Scientist: A tryptophan sits in a loop between a helix and a strand of our target, the quinol monooxygenase YgiN from Planctomycetota. An 85-residue helical minibinder is modelled against that surface.

The target sequence is: MPRLAHQVFFKLKNRDEASVTKLLDACEEYLTNHEGTVDFAVGQREPRYDRPVNADYDVALHVVFSDQAAHDKYQVAERHLKFIEQQKDNWDSVQVFDTNLRD

The starting binder is: SEEERIKREIRELLEEIKELLDEIDELERRLGKYGIYDFIRYEREVFVRVVERGELPVKEARALARMLRDIARDLKAKKEALLAQ

Backbone model:
């Protein structure tokens, strides 16, 4: 079973620094330490526009799971659902990329 | 049992959410709007898969049902707003 990279890009309704920090902190509190996680990283968008990269987001979340089953378990885990309940009202849009990684 | 009733509700909510998303897509397409990326568009199929496999303990099922009820309510409001345009 290939490792699954789950990458999420959040654009916030309220985009101020306090709101970005709140989402980053919640990602660290609720989305770390799930069974089957191989890698976790979260961060704020780089604000410089000296290259034509996608800038239509505020926070990026990167989680690598050992397989799809680990990802599915994470998605329905109580901590993950609480994260969604707590944070979703400030999400203007969410883009998700799920990628099977080569070994 | 309570587990069976909650899972049935979740299946019904997931189907209702699919129908709402399809209607919203049609309305947005007619209005020239694309790419409204609600997180539920990505996660609905995961929730369907987990429920069908029976991999959903009762506590998680209760939380999921609550979240899906809220999502369905918000999608109904979004649909009504689009119809008013």
């Amino acid at each position: 079973m290939p490792r699954l990279a789950h990458q999420v890009f959040f654009k916030l309704k309220n985009r101020d620094e306090a709101s970005v920090t709140k989402l980053l902190d919640a990602c660290e509190e609720y989305l770390t330490n799930h069974e089957g996680t191989v890698d976790f990283a979260v961060g704020q968008r780089e604000p410089r526009y000296d290259r034509p990269v996608n800038a239509d987001y505020d926070v990026a979340l990167h989680v690598v799971f050992s397989d799809q089953a680990a990802h599915d378990k994470y998605q329905v885990a109580e901590r993950h659902l609480k994260f969604i309940e707590q944070q979703k009202d400030n999400w203007d849009s969410v883009q998700v990329f799920d990628t099977n990684l080569r070994d | 049992s309570e587990e069976e009733r909650i899972k049935r509700e979740i299946r019904e909510l997931l189907e209702e959410i699919k129908e709402l998303l399809d209607e919203i897509d049609e309305l947005e397409r007619r209005l020239g709007k694309y790419g409204i990326y609600d997180f539920i568009r990505y996660e609905r199929e995961v929730f369907v898969r987990v429920v069908e496999r029976g991999e959903l303990p009762v506590k998680e099922a209760r939380a999921l049902a609550r979240m899906l009820r809220d999502i369905a309510r918000d999608l109904k409001a979004k649909k009504e707003a689009l119809l008013a345009q």

Colleague: Every structure and binding effect here, however believable, is computed rather than measured. Each binder mutant is compared with the reference, the best design so far.

Scientist: Binder Glu43, in helix 2, hydrogen-bonds to target Gln75. Can you tell me whether Glu43 to Arg damages the interface?

Colleague: Yes, predicted binding suffers greatly. No reliable bound arrangement emerges. A longer, positive side chain may suit this spot poorly.

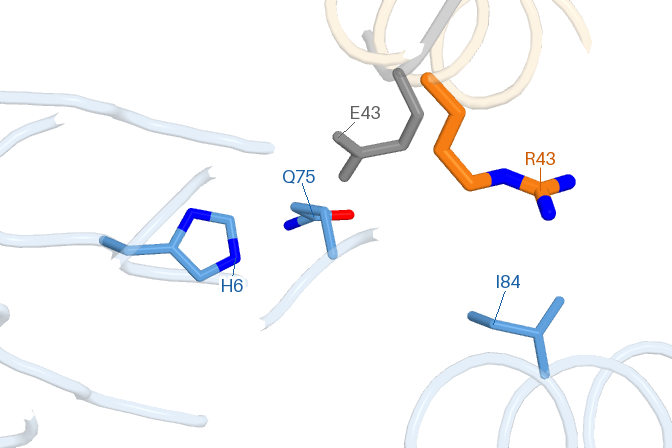
Glu43 to Arg, with the old side chain gray, the new one orange, and target His6, Gln75 and Ile84 blue. Throughout, dashed lines are the polar contacts of just the one model drawn; some don't hold up in repeat predictions, and the text doesn't count them.

Scientist: Would Glu43 to Gln, at that same contact, count as affinity-maturing?

Colleague: No, it sharply erodes predicted affinity, and the binder's placement is again uncertain. Glutamine keeps glutamate's size and can hydrogen-bond, which suggests that the carboxylate itself matters.

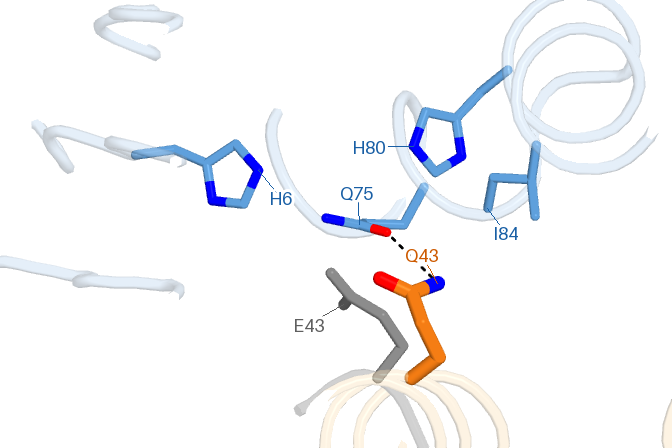
Glu43 to Gln, with target His6, Gln75, His80 and Ile84.

Scientist: Binder Phe39, in helix 2, rests against target Ile84, Lys88, Val94 and that tryptophan, Trp91. Any binding benefit from Phe39 to Val?

Colleague: None. It's a large predicted liability, with no dependable pose. Valine is probably too short to fill this mostly hydrophobic patch.

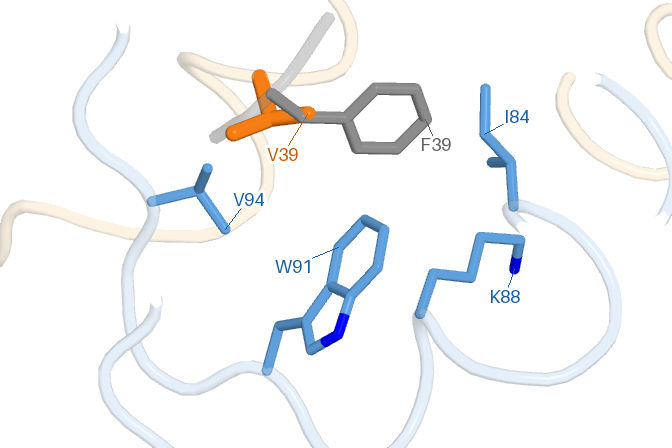
Phe39 to Val, with target Ile84, Lys88, Trp91 and Val94.

Scientist: Binder Asp70, in helix 3, only grazes target Lys88. Can I order Asp70 to Tyr without worrying about losing binding?

Colleague: No, predicted binding drops steeply, and the docking becomes uncertain. So faint a contact hardly explains that, though the ring might crowd the interface, or the lost charge might have complemented the lysine.

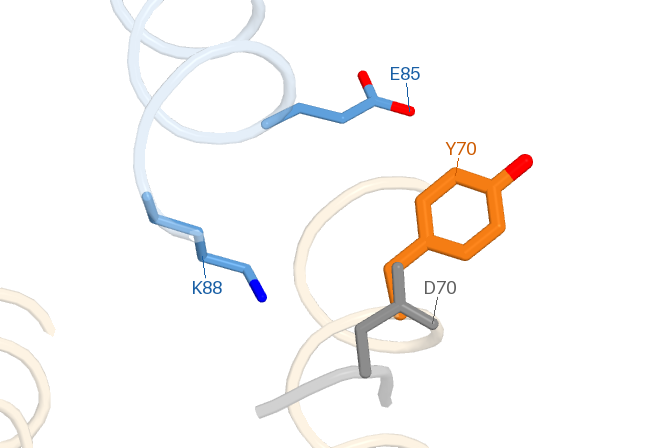
Asp70 to Tyr, with target Glu85 and Lys88.

Scientist: Binder Leu82, near the end of helix 3, has no lasting target contact. What is the expected affinity change for Leu82 to Glu?

Colleague: A predicted increase, making this mutant the reference. Glu82 has no steady partner either, but the binder shifts. Its Phe39 trades target Lys88 for Val96. Its Tyr42 leaves target Gln95, meets Gln75, and hydrogen-bonds to His71 instead of the Val94 backbone. The gain may come indirectly from that repositioning.

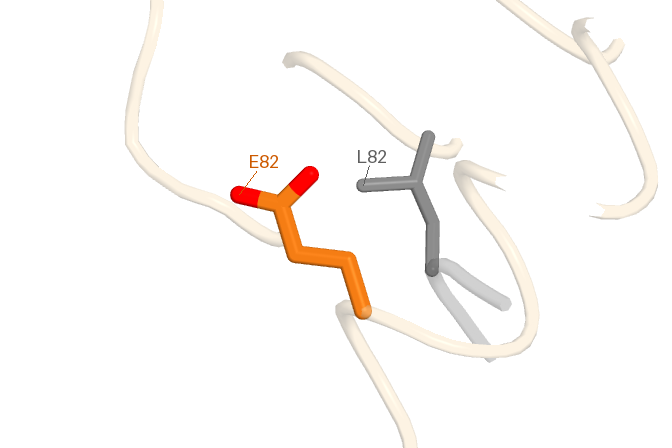
Leu82 to Glu, with the old binder overlaid on the new pose.

Scientist: Binder Met67, in helix 3, lies against target Leu81 and Lys82. Is binding better after Met67 to Phe, or not?

Colleague: It's predicted to be far worse, without a trustworthy pose. A rigid ring may not fit where flexible methionine follows the target helix.

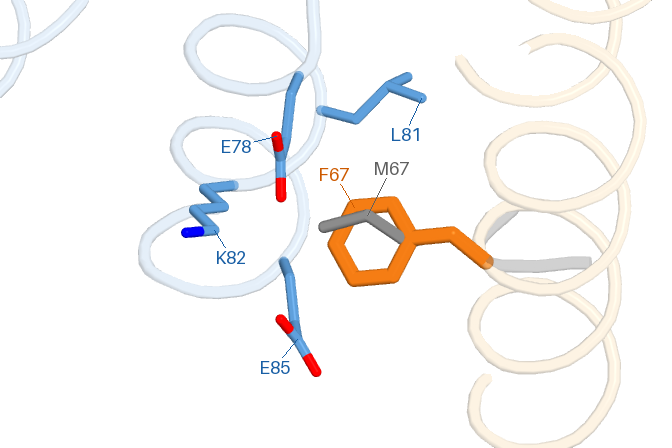
Met67 to Phe, with target Glu78, Leu81, Lys82 and Glu85.

Scientist: Binder Phe47, in helix 2, covers target Val76 and Leu81. Does Phe47 to Met damage the interface?

Colleague: Yes, modelled binding suffers badly, and no convincing complex forms. Methionine is also hydrophobic, so the ring's shape probably matters.

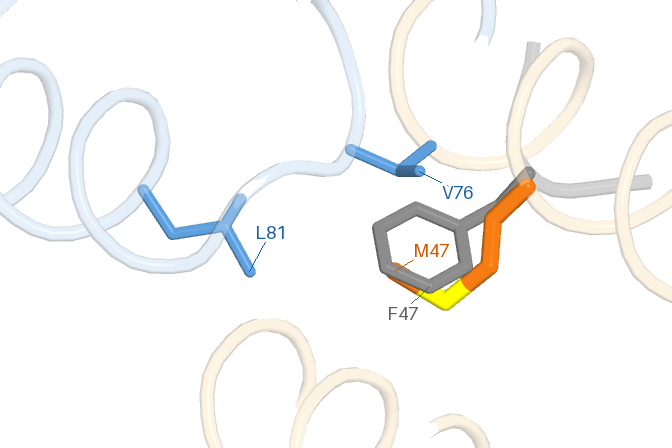
Phe47 to Met, with target Val76 and Leu81.

Scientist: Binder Leu64, in helix 3, touches target Glu78 and Leu81. Would Leu64 to Ala be considered affinity-maturing?

Colleague: No, it severely erodes computed affinity, leaving the placement unresolved. In this reference, trimming the leucine may remove support against the target helix.

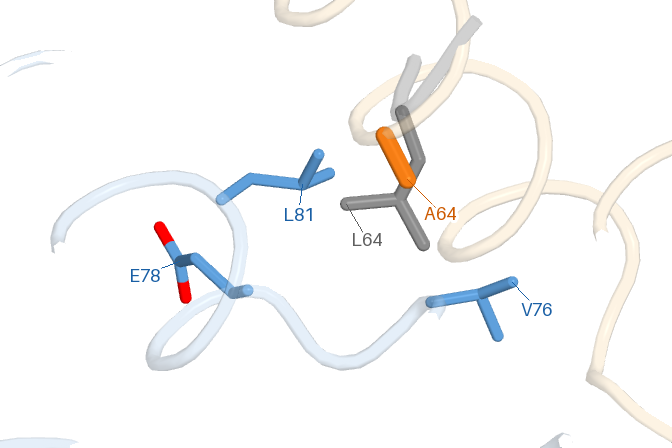
Leu64 to Ala, with target Val76, Glu78 and Leu81.

Scientist: Binder Ile36, in helix 2, lacks a steady contact, while Ile71, in helix 3, meets target Ile84, Glu85 and Lys88. Any benefit from Ile36 to Met with Ile71 to Leu?

Colleague: None. The pair is a major predicted liability. Met36 reaches target Ser93, but Leu71 keeps only target Glu85. Binder Phe39 also loses target Val96, and binder Phe47 loses target Leu81. Thinner packing may be responsible, but neither replacement can be blamed alone.

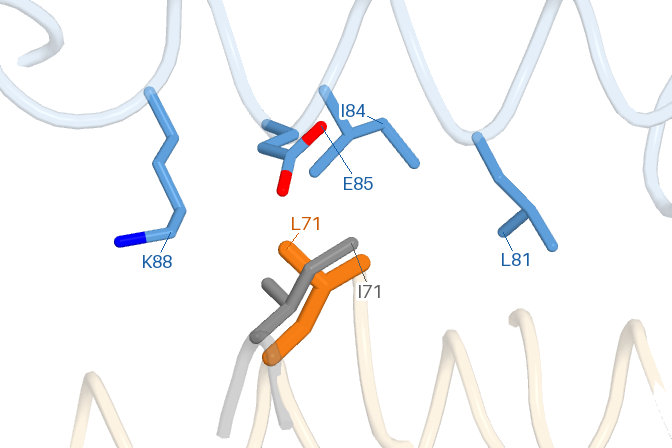
Ile71 to Leu, with target Leu81, Ile84, Glu85 and Lys88.

Scientist: Binder Tyr37, in helix 2, leans on target Val96. Can I order Tyr37 to Ala without losing binding?

Colleague: Yes, binding is expected to improve, and this becomes the reference. Ala37 makes no steady contact, and binder Phe47 loses target Leu81. However, salt bridges form from binder Lys33 to target Asp92 and from binder Glu82 to target Lys13. Removing the bulky ring may let the binder settle differently.

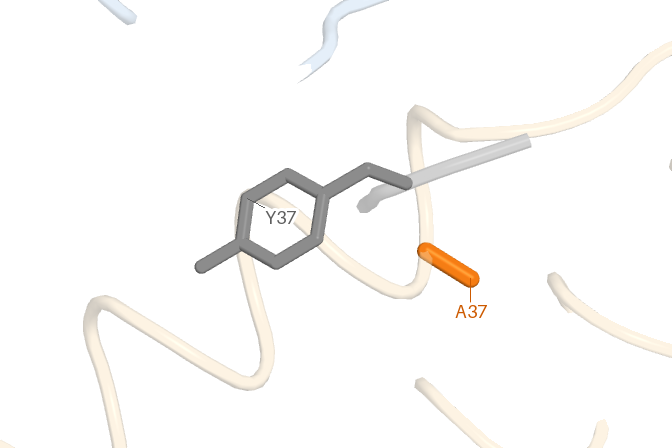
Tyr37 to Ala, with the old binder overlaid on the new pose.

Scientist: Binder Phe39 now contacts target Ile84, Trp91, Val94 and Val96, and binder Ile71 contacts target Leu81, Ile84, Glu85 and Lys88. What affinity change is expected for Phe39 to Gln with Ile71 to Met?

Colleague: A large predicted decrease. Met71 keeps those partners, but Gln39 retains only target Val94, and the bridge to target Lys13 goes. A polar amide in the hydrophobic patch is the likelier cause, though the pairing leaves that unproven.

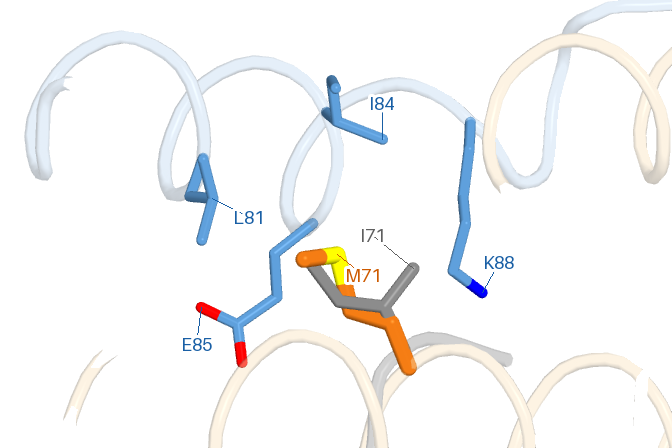
Ile71 to Met, with target Leu81, Ile84, Glu85 and Lys88.

Scientist: Starting from those same contacts, is binding better after Ile71 to Trp alone?

Colleague: No, it's predicted to be worse. Trp71 reaches target Trp91 but gives up Leu81 and Glu85. Binder Tyr42 gains target His6 and Asp98, while binder Glu43 loses its packing with target Gln75 and a hydrogen bond to His80. The large ring may displace neighboring contacts.

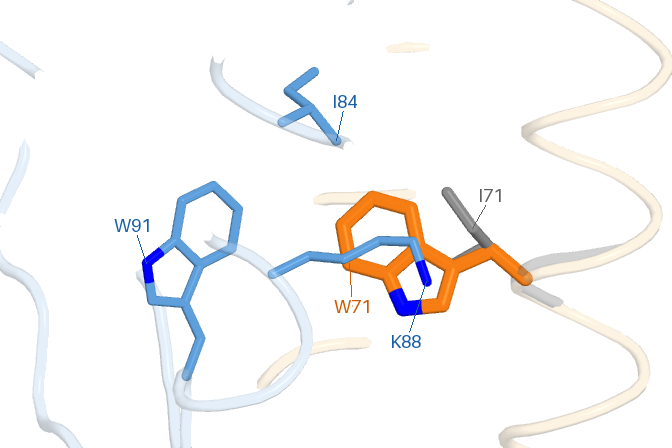
Ile71 to Trp, with target Ile84, Lys88 and Trp91 and the old binder overlaid on the new pose.

Scientist: Binder Phe47 currently touches just target Val76. Can you tell me whether Phe47 to Tyr harms the interface?

Colleague: Yes, predicted binding suffers. Tyr47 adds a hydrogen bond to the target's Val76 backbone and reaches Leu81, but binder Glu43 loses its bond to target His80. The new bond may not repay the cost of taking a hydroxyl out of water.

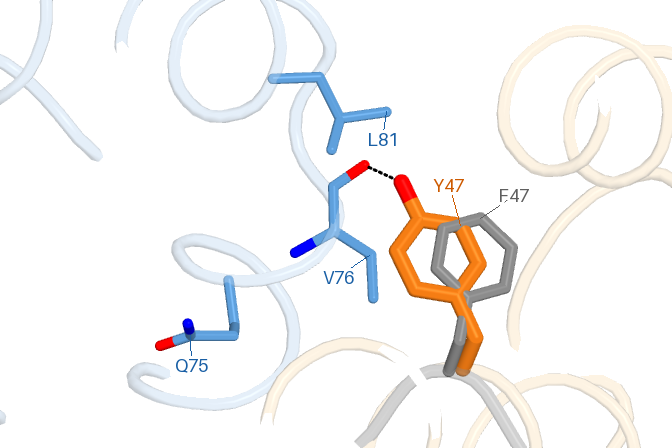
Phe47 to Tyr, with target Gln75, Val76 and Leu81.

Scientist: Binder Ile36 now lies against target Trp91, Ser93 and Val94. Would Ile36 to Thr mature affinity?

Colleague: No, predicted affinity stays about flat, so the reference stands. Thr36 only brushes the target, and binder Lys33 loses its bridge to target Asp92. Those contacts seem dispensable.

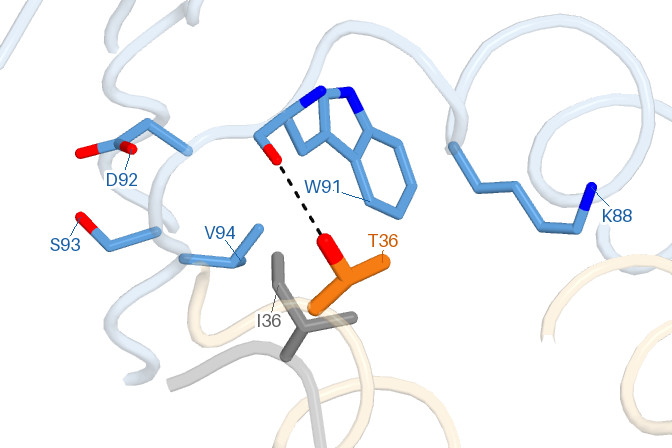
Ile36 to Thr, with target Trp91, Asp92, Ser93 and Val94.

Scientist: With binder Ile36 on that patch and Leu64 against target Glu78 and Leu81, any benefit from Ile36 to Leu plus Leu64 to Ala?

Colleague: Yes, a predicted benefit, and both enter the reference. Leu36 contacts target Trp91 and Ser93, while Ala64 just skims target Val76 and Leu81. Binder Tyr42 gains a hydrogen bond to target His6, although the links to target Asp92 and His80 go. Ala64 alone was very unfavorable earlier, so its effect apparently depends on the surrounding sequence. Neither replacement earns separate credit.

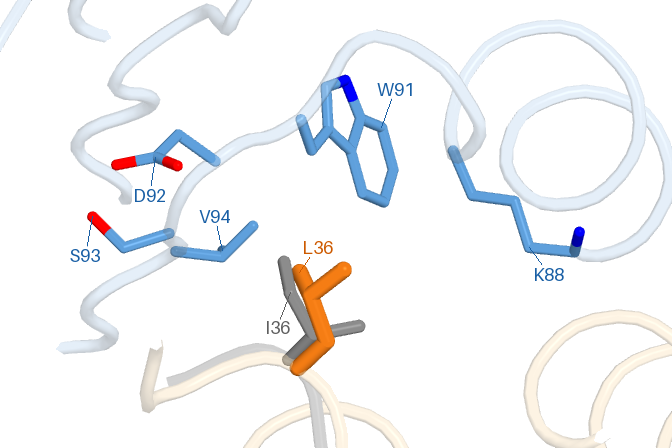
Ile36 to Leu, with target Trp91, Asp92, Ser93 and Val94.

Scientist: Binder Lys59, in helix 3, has no regular target partner. Can I safely order Lys59 to Glu?

Colleague: Yes, binding is expected to hold steady. Glu59 finds no partner either, which probably explains why reversing the charge matters little. The reference keeps lysine.

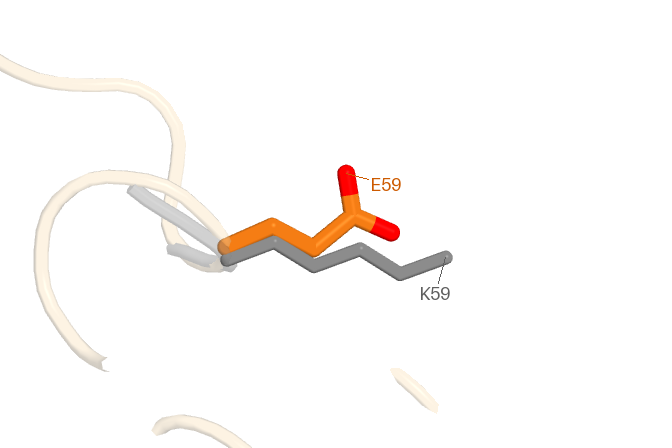
Lys59 to Glu, with no target residue near enough to draw.

Scientist: Binder Ile40, in helix 2, scarcely reaches target Ile84. What is the expected affinity change for Ile40 to Phe?

Colleague: A predicted increase, so Phe40 joins the reference. It sits against target Ile84 and Lys88, probably covering nonpolar surface that isoleucine couldn't reach. That comes despite binder Lys79 approaching the similarly charged target Lys13.

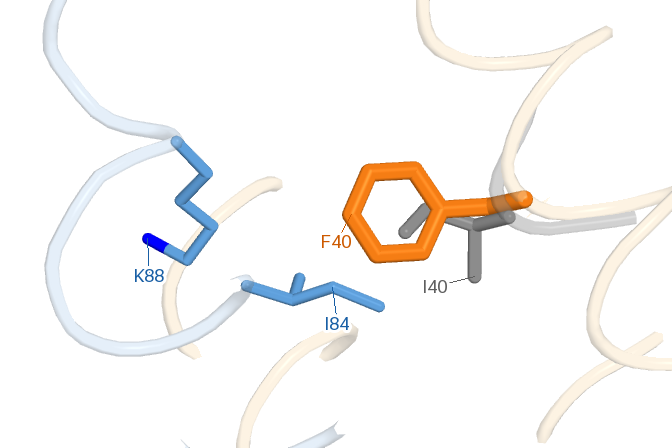
Ile40 to Phe, with target Ile84 and Lys88.

Scientist: Binder Glu43 still hydrogen-bonds to target Gln75, and Glu55, in a binder loop, sits near the like charge of target Asp72. Is binding better after Glu43 to Ser with Glu55 to Lys?

Colleague: No, it's computed to be worse. Ser43 hardly reaches target Gln75, Lys55 has no steady contact, and binder Val50 loses target Val76. Losing the hydrogen bond may outweigh any relief from repulsion, though the two effects aren't separated.

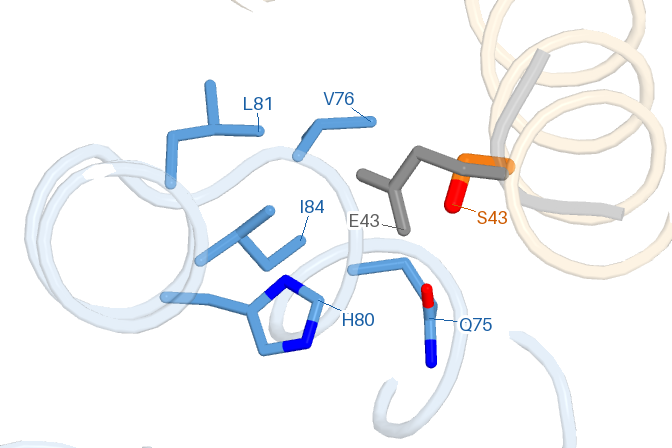
Glu43 to Ser, with target Gln75, Val76, His80, Leu81 and Ile84.

Scientist: Which design comes out best overall?

Colleague: The one carrying Leu82 to Glu, Tyr37 to Ala, Ile36 to Leu, Leu64 to Ala and Ile40 to Phe. It is predicted to bind far better than the start, with a confidently modelled interface.

Its sequence is: SEEERIKREIRELLEEIKELLDEIDELERRLGKYGLADFFRYEREVFVRVVERGELPVKEARAAARMLRDIARDLKAKKEAELAQ

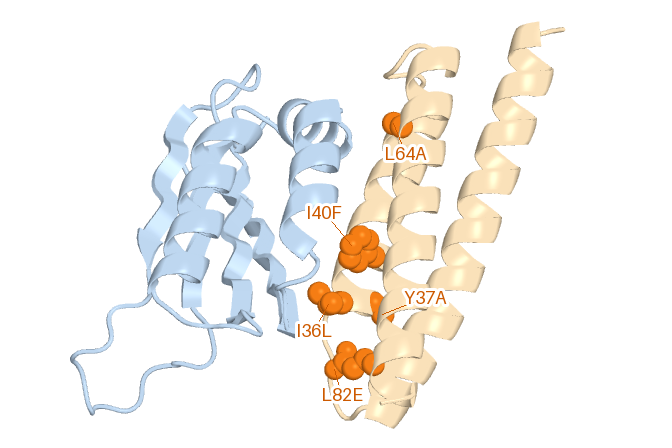
The final complex, with the target pale blue, the binder pale orange, and side chains that differ from the start as orange spheres.

Scientist: So what does this target want from a binder?

Colleague: The predictions favor an aromatic face on binder helix 2: Phe39 against target Ile84, Trp91, Val94 and Val96, Phe40 against target Ile84 and Lys88, and Phe47 against target Val76 and Leu81. On binder helix 3, they favor flexible Met67 and branched Ile71 along the target helix.

For polar contacts, they favor glutamate at binder position 43, facing target Gln75. The best model also bonds binder Tyr42 to target His6, His71 and Asp98. Salt bridges join binder Arg49 and Arg53 to target Asp72, binder Asp74 to target Lys88, and binder Lys78 to target Asp89, although no mutant tests the tyrosine or these bridges. At the binder's margins, small Ala37 and acidic Glu82 are favored, as are Leu36 and Ala64 together.

The predictions argue against replacing binder Phe39, Glu43 or Phe47, putting bulky rings at binder positions 67, 70 or 71, and assuming that Ala64 suits every background.